Student: The site on this HMA domain-containing protein from Mycoplasmatota is mostly helical, with small and nonpolar side chains lying among acidic and basic ones. How does a nanobody cover the greasy part while accommodating the charges?

The target is: MDMEKHMSIKGITCAGCLNRIDQGLKALGVFKFDYDFVNHDALIFYDDEDTSIDEIIKTINDMGYEANSI

The starting nanobody is: QVQLVESGGGLVQAGGSLRLSCAASESISNFLFMGWFRQAPGPEREFVATILIISGSPYYRNSVKGRFTISRDNAKNTVYLQMNNMKPEDTAVYYCAALADSRSFSSDDYWYWGQGTQVTVSS

Co-folded model of the target and the binder:
């Protein structure tokens, strides 16, 4: 089932960081990533048969950023 | 250019096991992710399992958790997929994939793909 979730992401310090996160999340089967620079939060679109919000958060954190559910 | 060479595909009975290997032509420390996608008859290639190279953390599609294990050998620049308790729905062409670790680029040119290896699970 396609899921849409919000999370906060901190530690994005460069223009290439969003592309790195976007492509990394595609490596987990996430099909869309929308980031809001004003509020430092994101919309993540994924299939719950491919991955979970906890796996996505763990991935972003392992890449060196700080992601939390909101 | 990076080349990925897959091996280990084939025919297996339901409940059986196969091990896929993917050897990279350069150090896998240059990648952000390396792992496996698969394509059954149909339009879309689906995620199976990947390793985040900097942490070694594995990630799995939910339907393969507990049955498949991804691992790596940095000295051989190789990633493995151990597939146990295989089911007919696992039948697909399995592709090794690697994502280059670049913060300056936004092009799909940084995705590298193997040739694909057929895996067929008979009932």
């Amino acid at each position: 089932m396609d899921m849409e979730k919000h999370m906060s992401i901190k530690g994005i310090t460069c223009a290439g960081c969003l592309n790195r996160i976007d492509q990394g999340l595609k490596a987990l089967g996430v099909f869309k990533f929308d980031y809001d620079f004003v509020n430092h939060d994101a919309l993540i679109f994924y299939d719950d048969e491919d991955t979970s919000i906890d796996e996505i958060i763990k991935t972003i954190n392992d890449m060196g950023y700080e992601a939390n559910s909101i | 250019q990076v080349q990925l060479v897959e091996s280990g595909g084939g025919l297996v009975q339901a409940g059986g096991s196969l091990r896929l290997s993917c050897a990279a032509s350069e150090s896998i420390s240059n990648f952000l992710f390396m792992g496996w996608f698969r394509q059954a008859p149909g339009p879309e290639r689906e995620f199976v399992a990947t390793i985040l190279i900097i942490s070694g953390s594995p990630y799995y599609r939910n339907s393969v958790k507990g049955r498949f294990t991804i691992s790596r050998d940095n000295a051989k620049n190789t990633v493995y997929l151990q597939m146990n308790n295989m089911k007919p729905e696992d039948t697909a062409v399995y592709y090794c994939a690697a994502l280059a670790d670049s913060r300056s680029f936004s092009s799909d040119d940084y995705w590298y793909w193997g040739q694909g290896t057929q895996v067929t699970v008979s009932s």

Tutor: Every structure and binding change here is a model's prediction, not a measurement. Numbering runs sequentially along each chain, without an antibody scheme. Replacements are always in the nanobody, and each mutant is built on and compared with the template, the best design so far.

Student: Take Y59H+S106R+W111F. Tyr59 in CDR2 lies against the target's Leu28 and Thr59 and hydrogen-bonds to its Asp62. In CDR3, Ser106 grazes target Asn19, and Trp111 hydrogen-bonds to Gln23 and covers Ala27. Does this mutant hold on more tightly?

Tutor: Seemingly not; its predicted grip loosens greatly, and no reliable complex emerges. Phenylalanine lacks tryptophan's hydrogen-bond donor and histidine is shorter than tyrosine, but any of the replacements could be responsible.

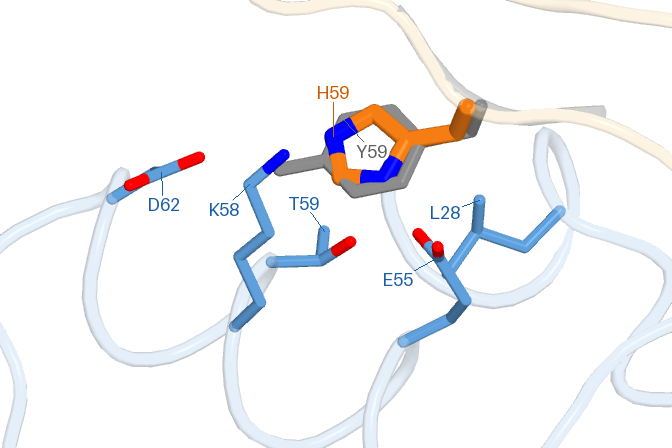
Y59H near target Leu28, Thr59 and Asp62, with the old side chain gray, the new one orange and target residues blue. Only one of the repeated predictions is pictured each time, with dashes for its possible hydrogen bonds; the discussion ignores those that don't recur across predictions.

Student: F33L+Y59S+S106G changes Tyr59 and Ser106 again, along with Phe33 in CDR1, which covers the target's Gly24, Ala27, Leu28 and Thr59. Does it hold as well as the template?

Tutor: No, it is predicted to hold far less well, with no trustworthy placement. Removing both rings around target Leu28 may leave that nonpolar patch poorly covered.

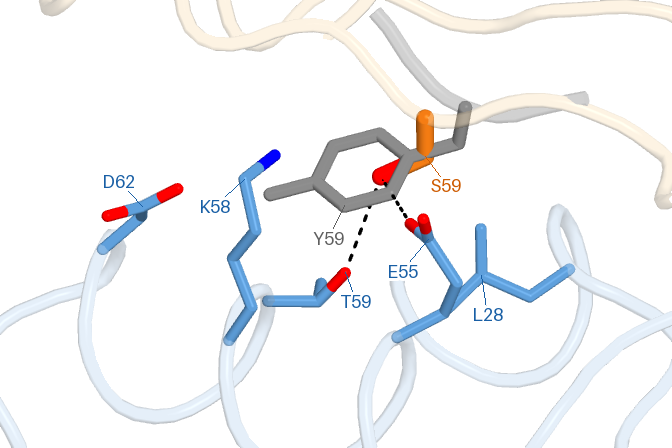
Y59S with target Leu28, Thr59 and Asp62.

Student: Arg103 in CDR3 rests against the target's Arg20, positive beside positive. What is the verdict on R103I?

Tutor: Neutral in the prediction, so the template stays. Ile103 only brushes target Cys14, Gly16, Cys17 and Arg20, and the nanobody's Leu32 loses contact with target Met63. Weaker packing may cancel the relief from repulsion.

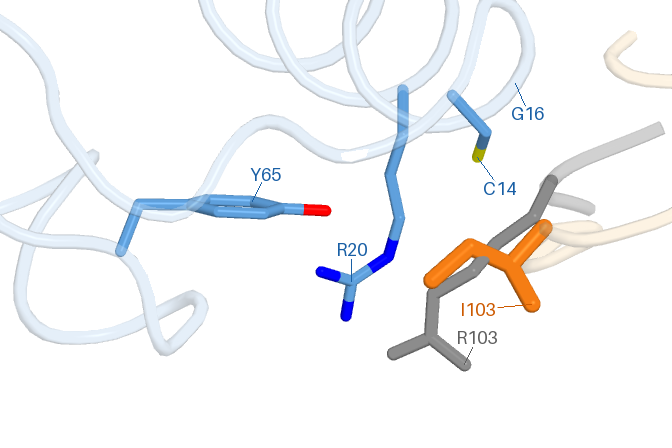
R103I with target Cys14, Gly16 and Arg20.

Student: S55N+R103F+F105S changes that arginine too, plus Ser55 in CDR2, which touches target Asp62, and Phe105 in CDR3, which skims target Asn19. Where does it stand?

Tutor: Ahead in predicted binding, and it becomes the template. Asn55 hydrogen-bonds to target Asp62, while the nanobody's Ser57 stops doing so. Phe103 spreads over target Gly16, Asn19, Arg20 and Gln23, and Ser105 lightly meets Ala15, Gly16 and Asn19. The backbone of nanobody Ser104 gains a hydrogen bond to Asn19. A ring may remove the repulsion while keeping broad contact, though the credit belongs to the whole set.

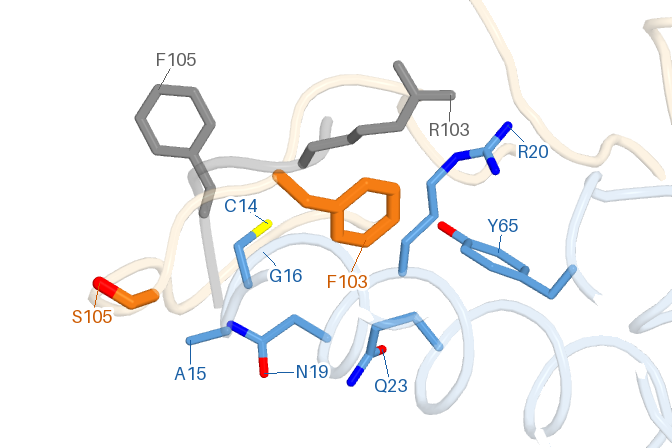
R103F and F105S with target Gly16, Asn19, Arg20 and Gln23.

Student: Leu52 in CDR2 leans on target Asp62. Is L52N likely to hurt?

Tutor: Yes, it likely does. Asn52 hardly reaches Asp62. Nanobody Asn62 and Lys65 gain hydrogen bonds around target Glu49 and Asp50, but Ser57 loses its bond to target Lys58, and Phe47 and Tyr59 lose some packing. Leucine's nonpolar bulk may help seat the loop, even beside an acid.

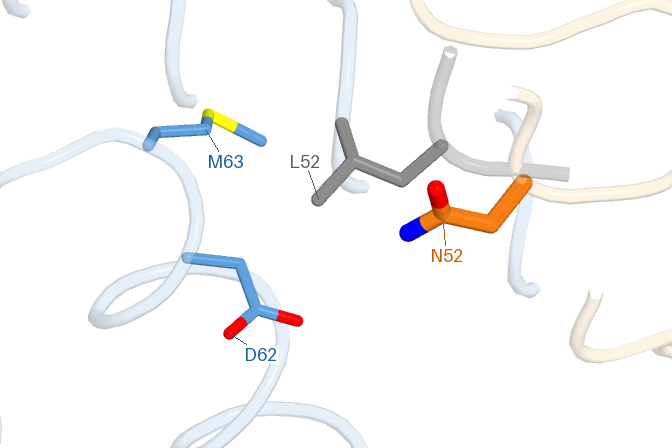
L52N with target Asp62 and Met63.

Student: Leu99 in CDR3 sits against target Gln23. With L99R, would the nanobody hold more firmly?

Tutor: No, much less firmly, by prediction, and the model cannot settle on a complex. A long, charged side chain probably fits badly where a compact nonpolar one sits.

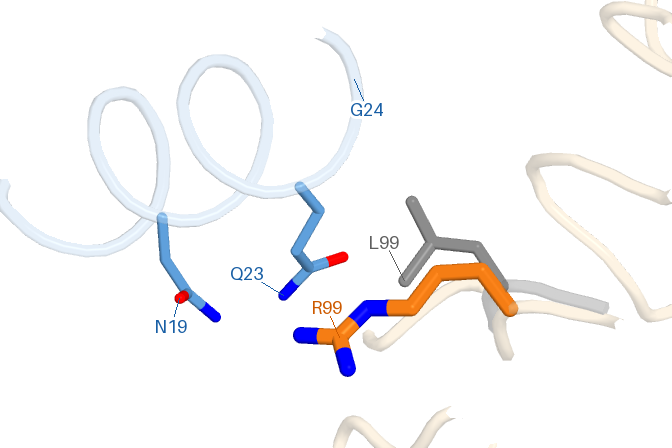
L99R with target Asn19, Gln23 and Gly24.

Student: Asp101 in CDR3 forms a salt bridge with target Arg20. Does D101Y tighten the grip?

Tutor: Seemingly not; the computed grip is far looser, with no dependable arrangement of the chains. This is a lone replacement, so the position matters. Tyrosine gives up the charge pairing, and its bulk may also crowd the loop.

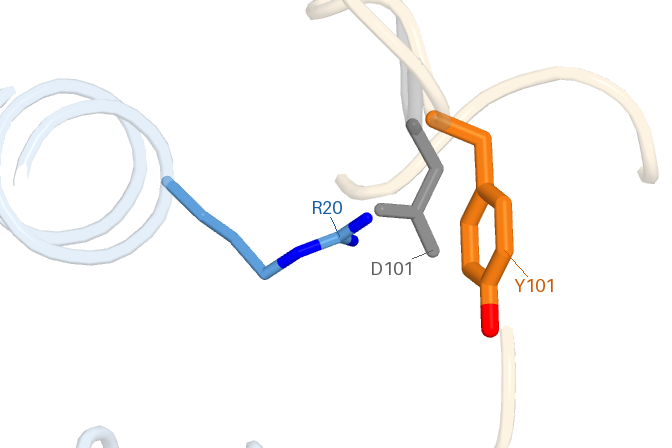
D101Y with target Arg20.

Student: Consider L32M+Y59F+F103H. Leu32 in CDR1 touches target Arg20 and Met63. Tyr59 bonds to target Asp62 and contacts Leu28, Glu55 and Thr59, while Phe103 covers the stretch around Arg20. Does binding hold up?

Tutor: No, it is predicted to fall sharply, and the docking is uncertain. Phe59 lacks the hydroxyl and His103 is more polar, but neither effect can be separated from that of Met32.

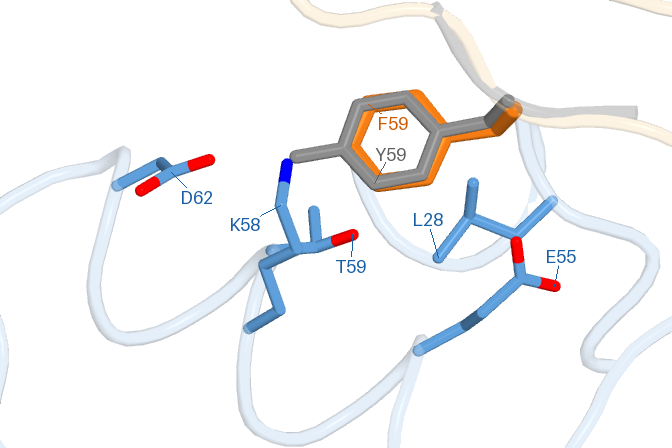
Y59F with target Leu28, Thr59 and Asp62.

Student: L32S+F33I+D101L replaces Leu32 and Asp101, which both meet target Arg20, and the ring over target Ala27 and Leu28. Your verdict?

Tutor: Strongly detrimental in the model, which finds no convincing fit. CDR1 loses nonpolar bulk and the salt bridge becomes impossible, so there are several plausible causes.

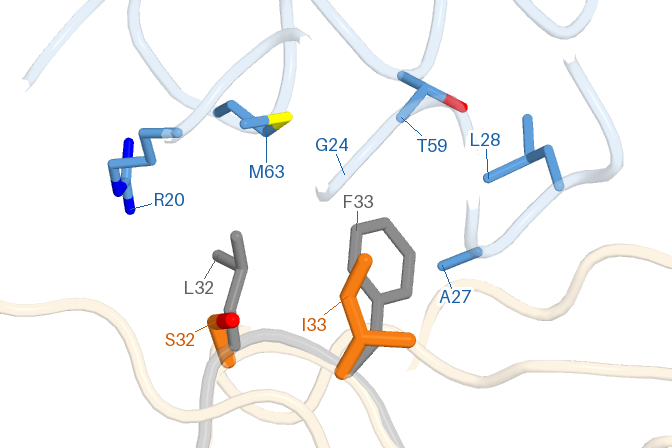
F33I and L32S laid onto the template's pose, with target Arg20, Ala27, Leu28 and Met63.

Student: D101E+F103L+W111L changes Asp101 and Phe103 at target Arg20, and Trp111, which bonds to target Gln23 and lies over Lys26 and Ala27. Where does this mutant rank?

Tutor: Far behind in predicted binding, without a credible complex. Keeping the negative charge is not enough here. Glutamate's extra length might misplace it, or the loss of the aromatic rings might dominate.

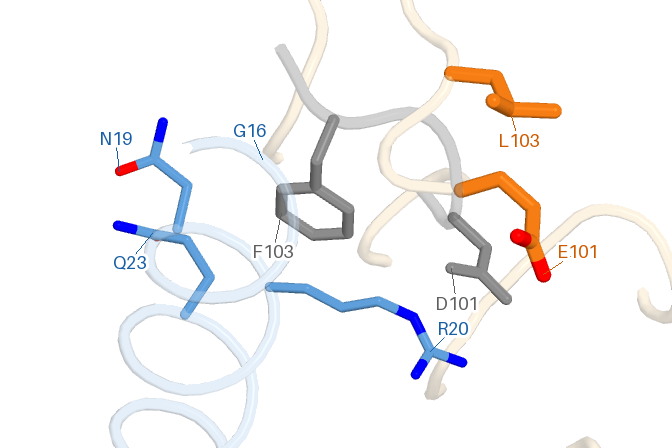
F103L and D101E laid onto the template's pose, with target Asn19, Arg20 and Gln23.

Student: Asn55 hydrogen-bonds to target Asp62. Would N55Y harm the interaction?

Tutor: Yes, the prediction is weaker. Tyr55 touches Asp62 without the hydrogen bond, and nanobody Ser57 loses its bond to target Lys58. A small polar side chain seems to suit this charged spot better than a large ring.

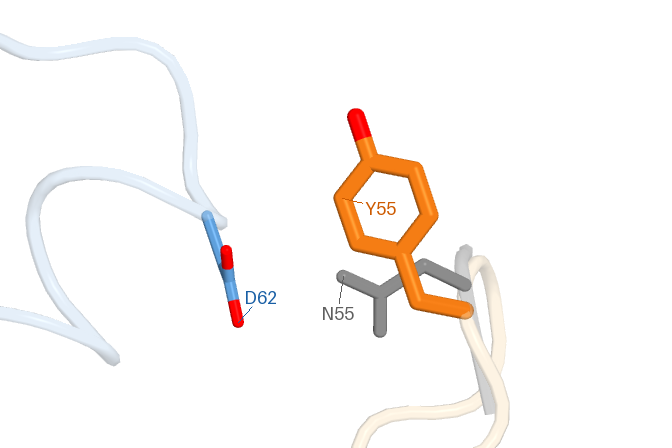
N55Y with target Asp62.

Student: L52D+Y59R+F103K alters Leu52 and Tyr59, both touching target Asp62, and Phe103 on target Arg20. Would it hold more firmly?

Tutor: No, it is expected to hold far less firmly, and its position is unresolved. Asp52 would face an acid and Lys103 a base, while Arg59 would put a charge by target Leu28. Any of these could be costly.

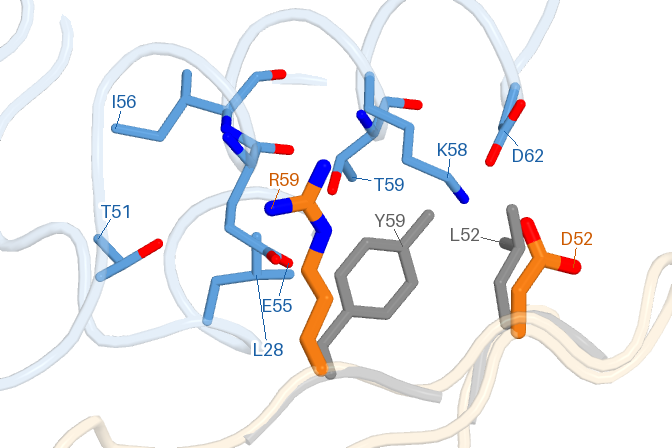
Y59R and L52D laid onto the template's pose, with target Leu28, Thr59 and Asp62.

Student: Phe103 lies across target Gly16, Asn19, Arg20 and Gln23. Does F103Y grip more tightly?

Tutor: Seemingly not; the predicted grip stays similar, and phenylalanine is kept. Tyr103 contacts target Cys17 and Arg20 and hydrogen-bonds to the arginine. That bond may merely make up for the contacts it surrenders.

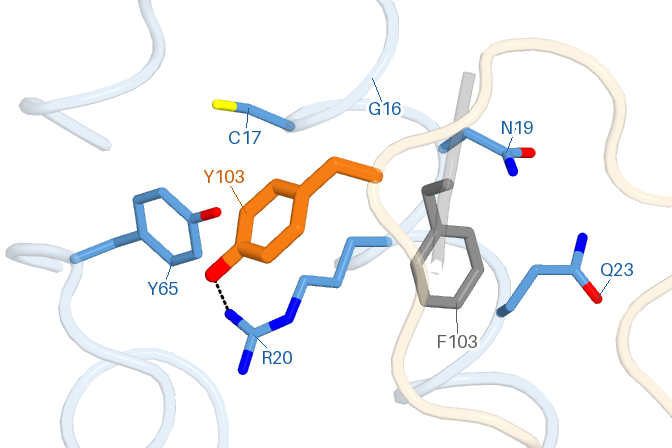
F103Y with target Cys17, Asn19, Arg20 and Gln23.

Student: L52V+F103L+Y110R changes Leu52 at target Asp62, Phe103 around target Arg20, and Tyr110 in CDR3, which grazes target Asn19 and Gln23. Does it hold as well as before?

Tutor: No, much less well in the model. Val52 still meets Asp62, but Leu103 keeps only Arg20, and Arg110 makes no lasting contact. Nanobody Phe33 and Tyr59 gain contacts, while Ser104 loses its bond to target Asn19 and Phe47 leaves target Gly29 and Asp50. The nanobody seems to shift, loosening both ends of the interface.

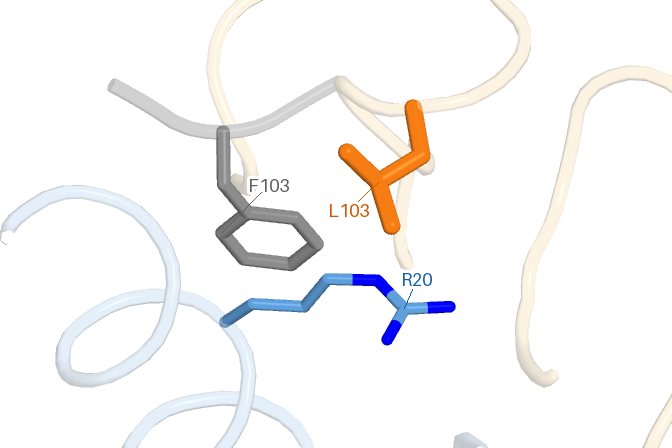
F103L with target Arg20, the old binder laid onto the new pose.

Student: In L32I+D101Y+S104A, Leu32 and Asp101 start against target Arg20, and Ser104 bonds to target Asn19 through its backbone. What is the verdict?

Tutor: Heavily detrimental, as computed, with no well-defined complex. D101Y does comparable damage alone, so we learn little about the other replacements.

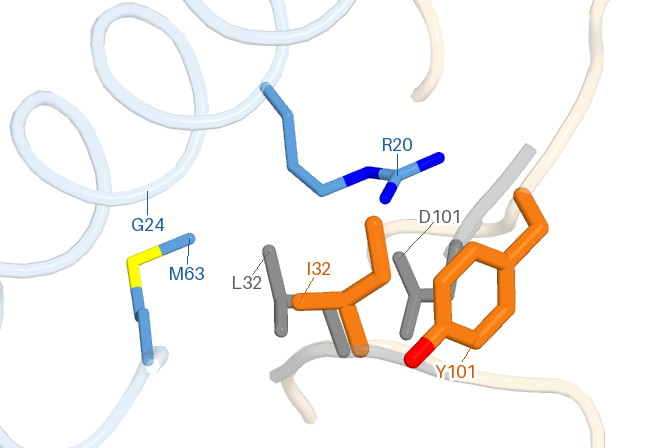
L32I and D101Y with target Arg20, Gly24 and Met63.

Student: F33R+N55I+S105G changes the ring over target Ala27 and Leu28, the asparagine bonded to target Asp62, and the serine skimming target Ala15, Gly16 and Asn19. Where does it stand?

Tutor: Far behind by prediction, with no secure placement. Arg33 would bring charge to a nonpolar patch, and Ile55 has no side-chain donor for the acid. Both look like mismatches, though neither is isolated.

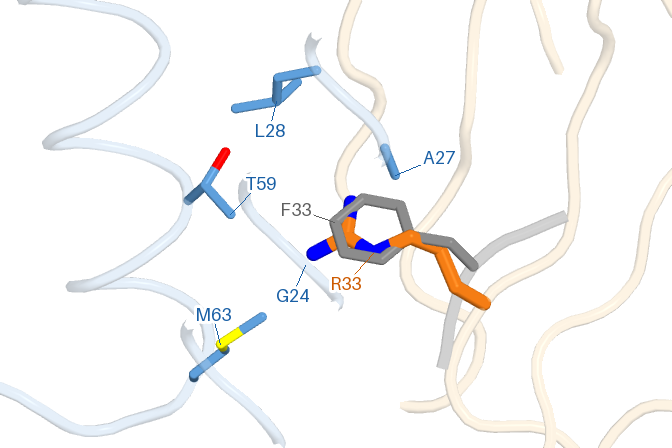
F33R with target Gly24, Ala27, Leu28 and Thr59.

Student: Ser57 in CDR2 hydrogen-bonds to target Lys58. Is S57D likely to hurt?

Tutor: No, it should help, according to the model, and this becomes the template. Asp57 forms a salt bridge with Lys58. It also sits near the like charge of target Asp62, and nanobody Tyr59 loses its bond to Asp62 and its packing against target Thr59. The new charge pair apparently outweighs those costs.

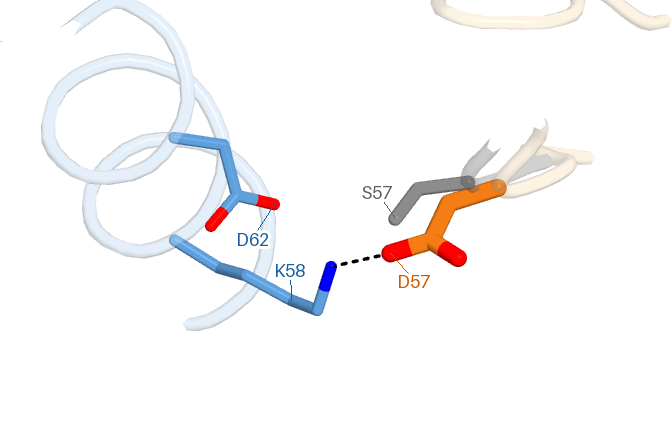
S57D with target Lys58 and Asp62.

Student: Asp109 in CDR3 has no persistent contact with the target. Would D109N give a firmer hold?

Tutor: Yes, the predicted hold is firmer, and the replacement is carried forward. Asn109 makes no stable contact either, and framework Arg61 stops touching target Glu49. The contacts do not explain the gain.

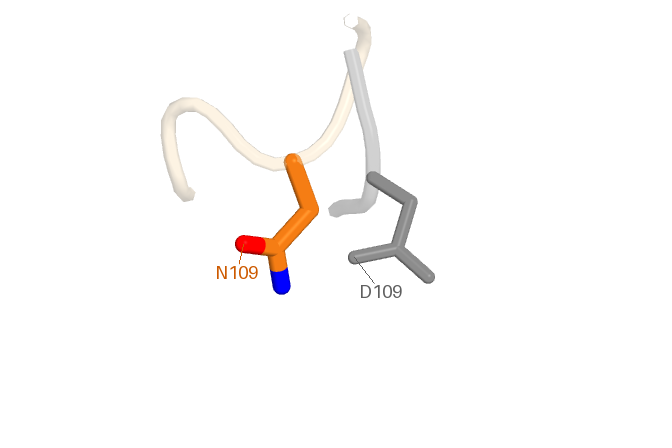
D109N, with no target residue close enough to be drawn.

Student: F33D+D57H+W111N replaces the ring over target Leu28, the partner of target Lys58, and the tryptophan bonded to target Gln23. Does it grip more tightly?

Tutor: Seemingly not; the modelled grip is far weaker, and no reliable complex appears. It trades large rings for small polar groups and removes the acid facing Lys58, and any of that could contribute.

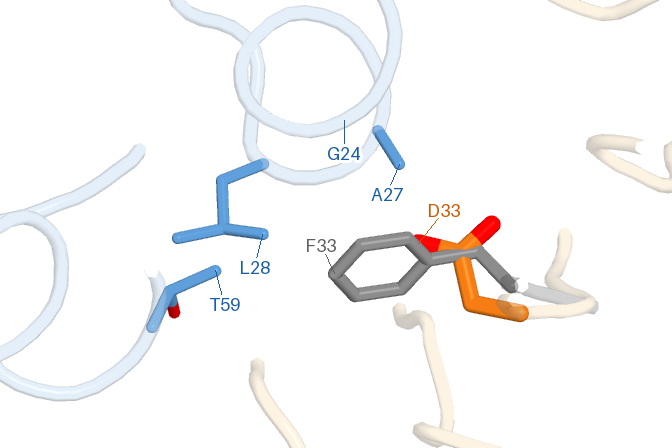
F33D laid onto the template's pose, with target Gly24, Ala27, Leu28 and Thr59.

Student: Which design is best overall?

Tutor: The one carrying S55N+S57D+R103F+F105S+D109N. It is predicted to bind far better than the start, with a confidently modelled interface.

Its sequence is: QVQLVESGGGLVQAGGSLRLSCAASESISNFLFMGWFRQAPGPEREFVATILIINGDPYYRNSVKGRFTISRDNAKNTVYLQMNNMKPEDTAVYYCAALADSFSSSSDNYWYWGQGTQVTVSS

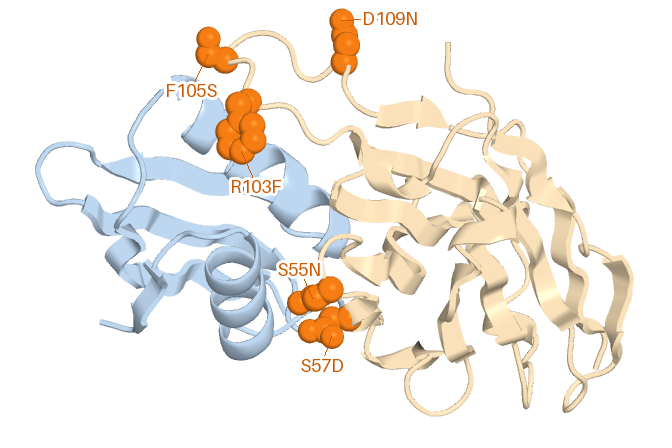
The final complex, with the target pale blue, the binder pale orange and side chains that differ from the start as orange spheres.

Student: So what does this target want from a binder?

Tutor: The predictions favor aromatic cover in the middle and matched polar groups around it. Nanobody Phe33, Phe47 and Tyr59 surround target Leu28, while Trp111 covers Ala27 and bonds to Gln23. That case is indirect, since Phe47 is never varied and the others change only in combinations.

Single replacements speak more clearly. They favor Asp101 facing target Arg20, Asp57 facing target Lys58, nonpolar Leu52 and Leu99, a small hydrogen-bond donor at 55 for target Asp62, and asparagine over aspartate at 109. Phenylalanine and tyrosine serve about equally at 103. In the framework, Arg61 and Lys65 pair with target Asp50 and Glu55, and Asn62 bonds to the backbone of target Asp48 and Glu49, all untested.

The predictions argue against arginine at 99, tyrosine at 55 or 101, asparagine at 52, and combinations that strip the central rings or put charges in their place.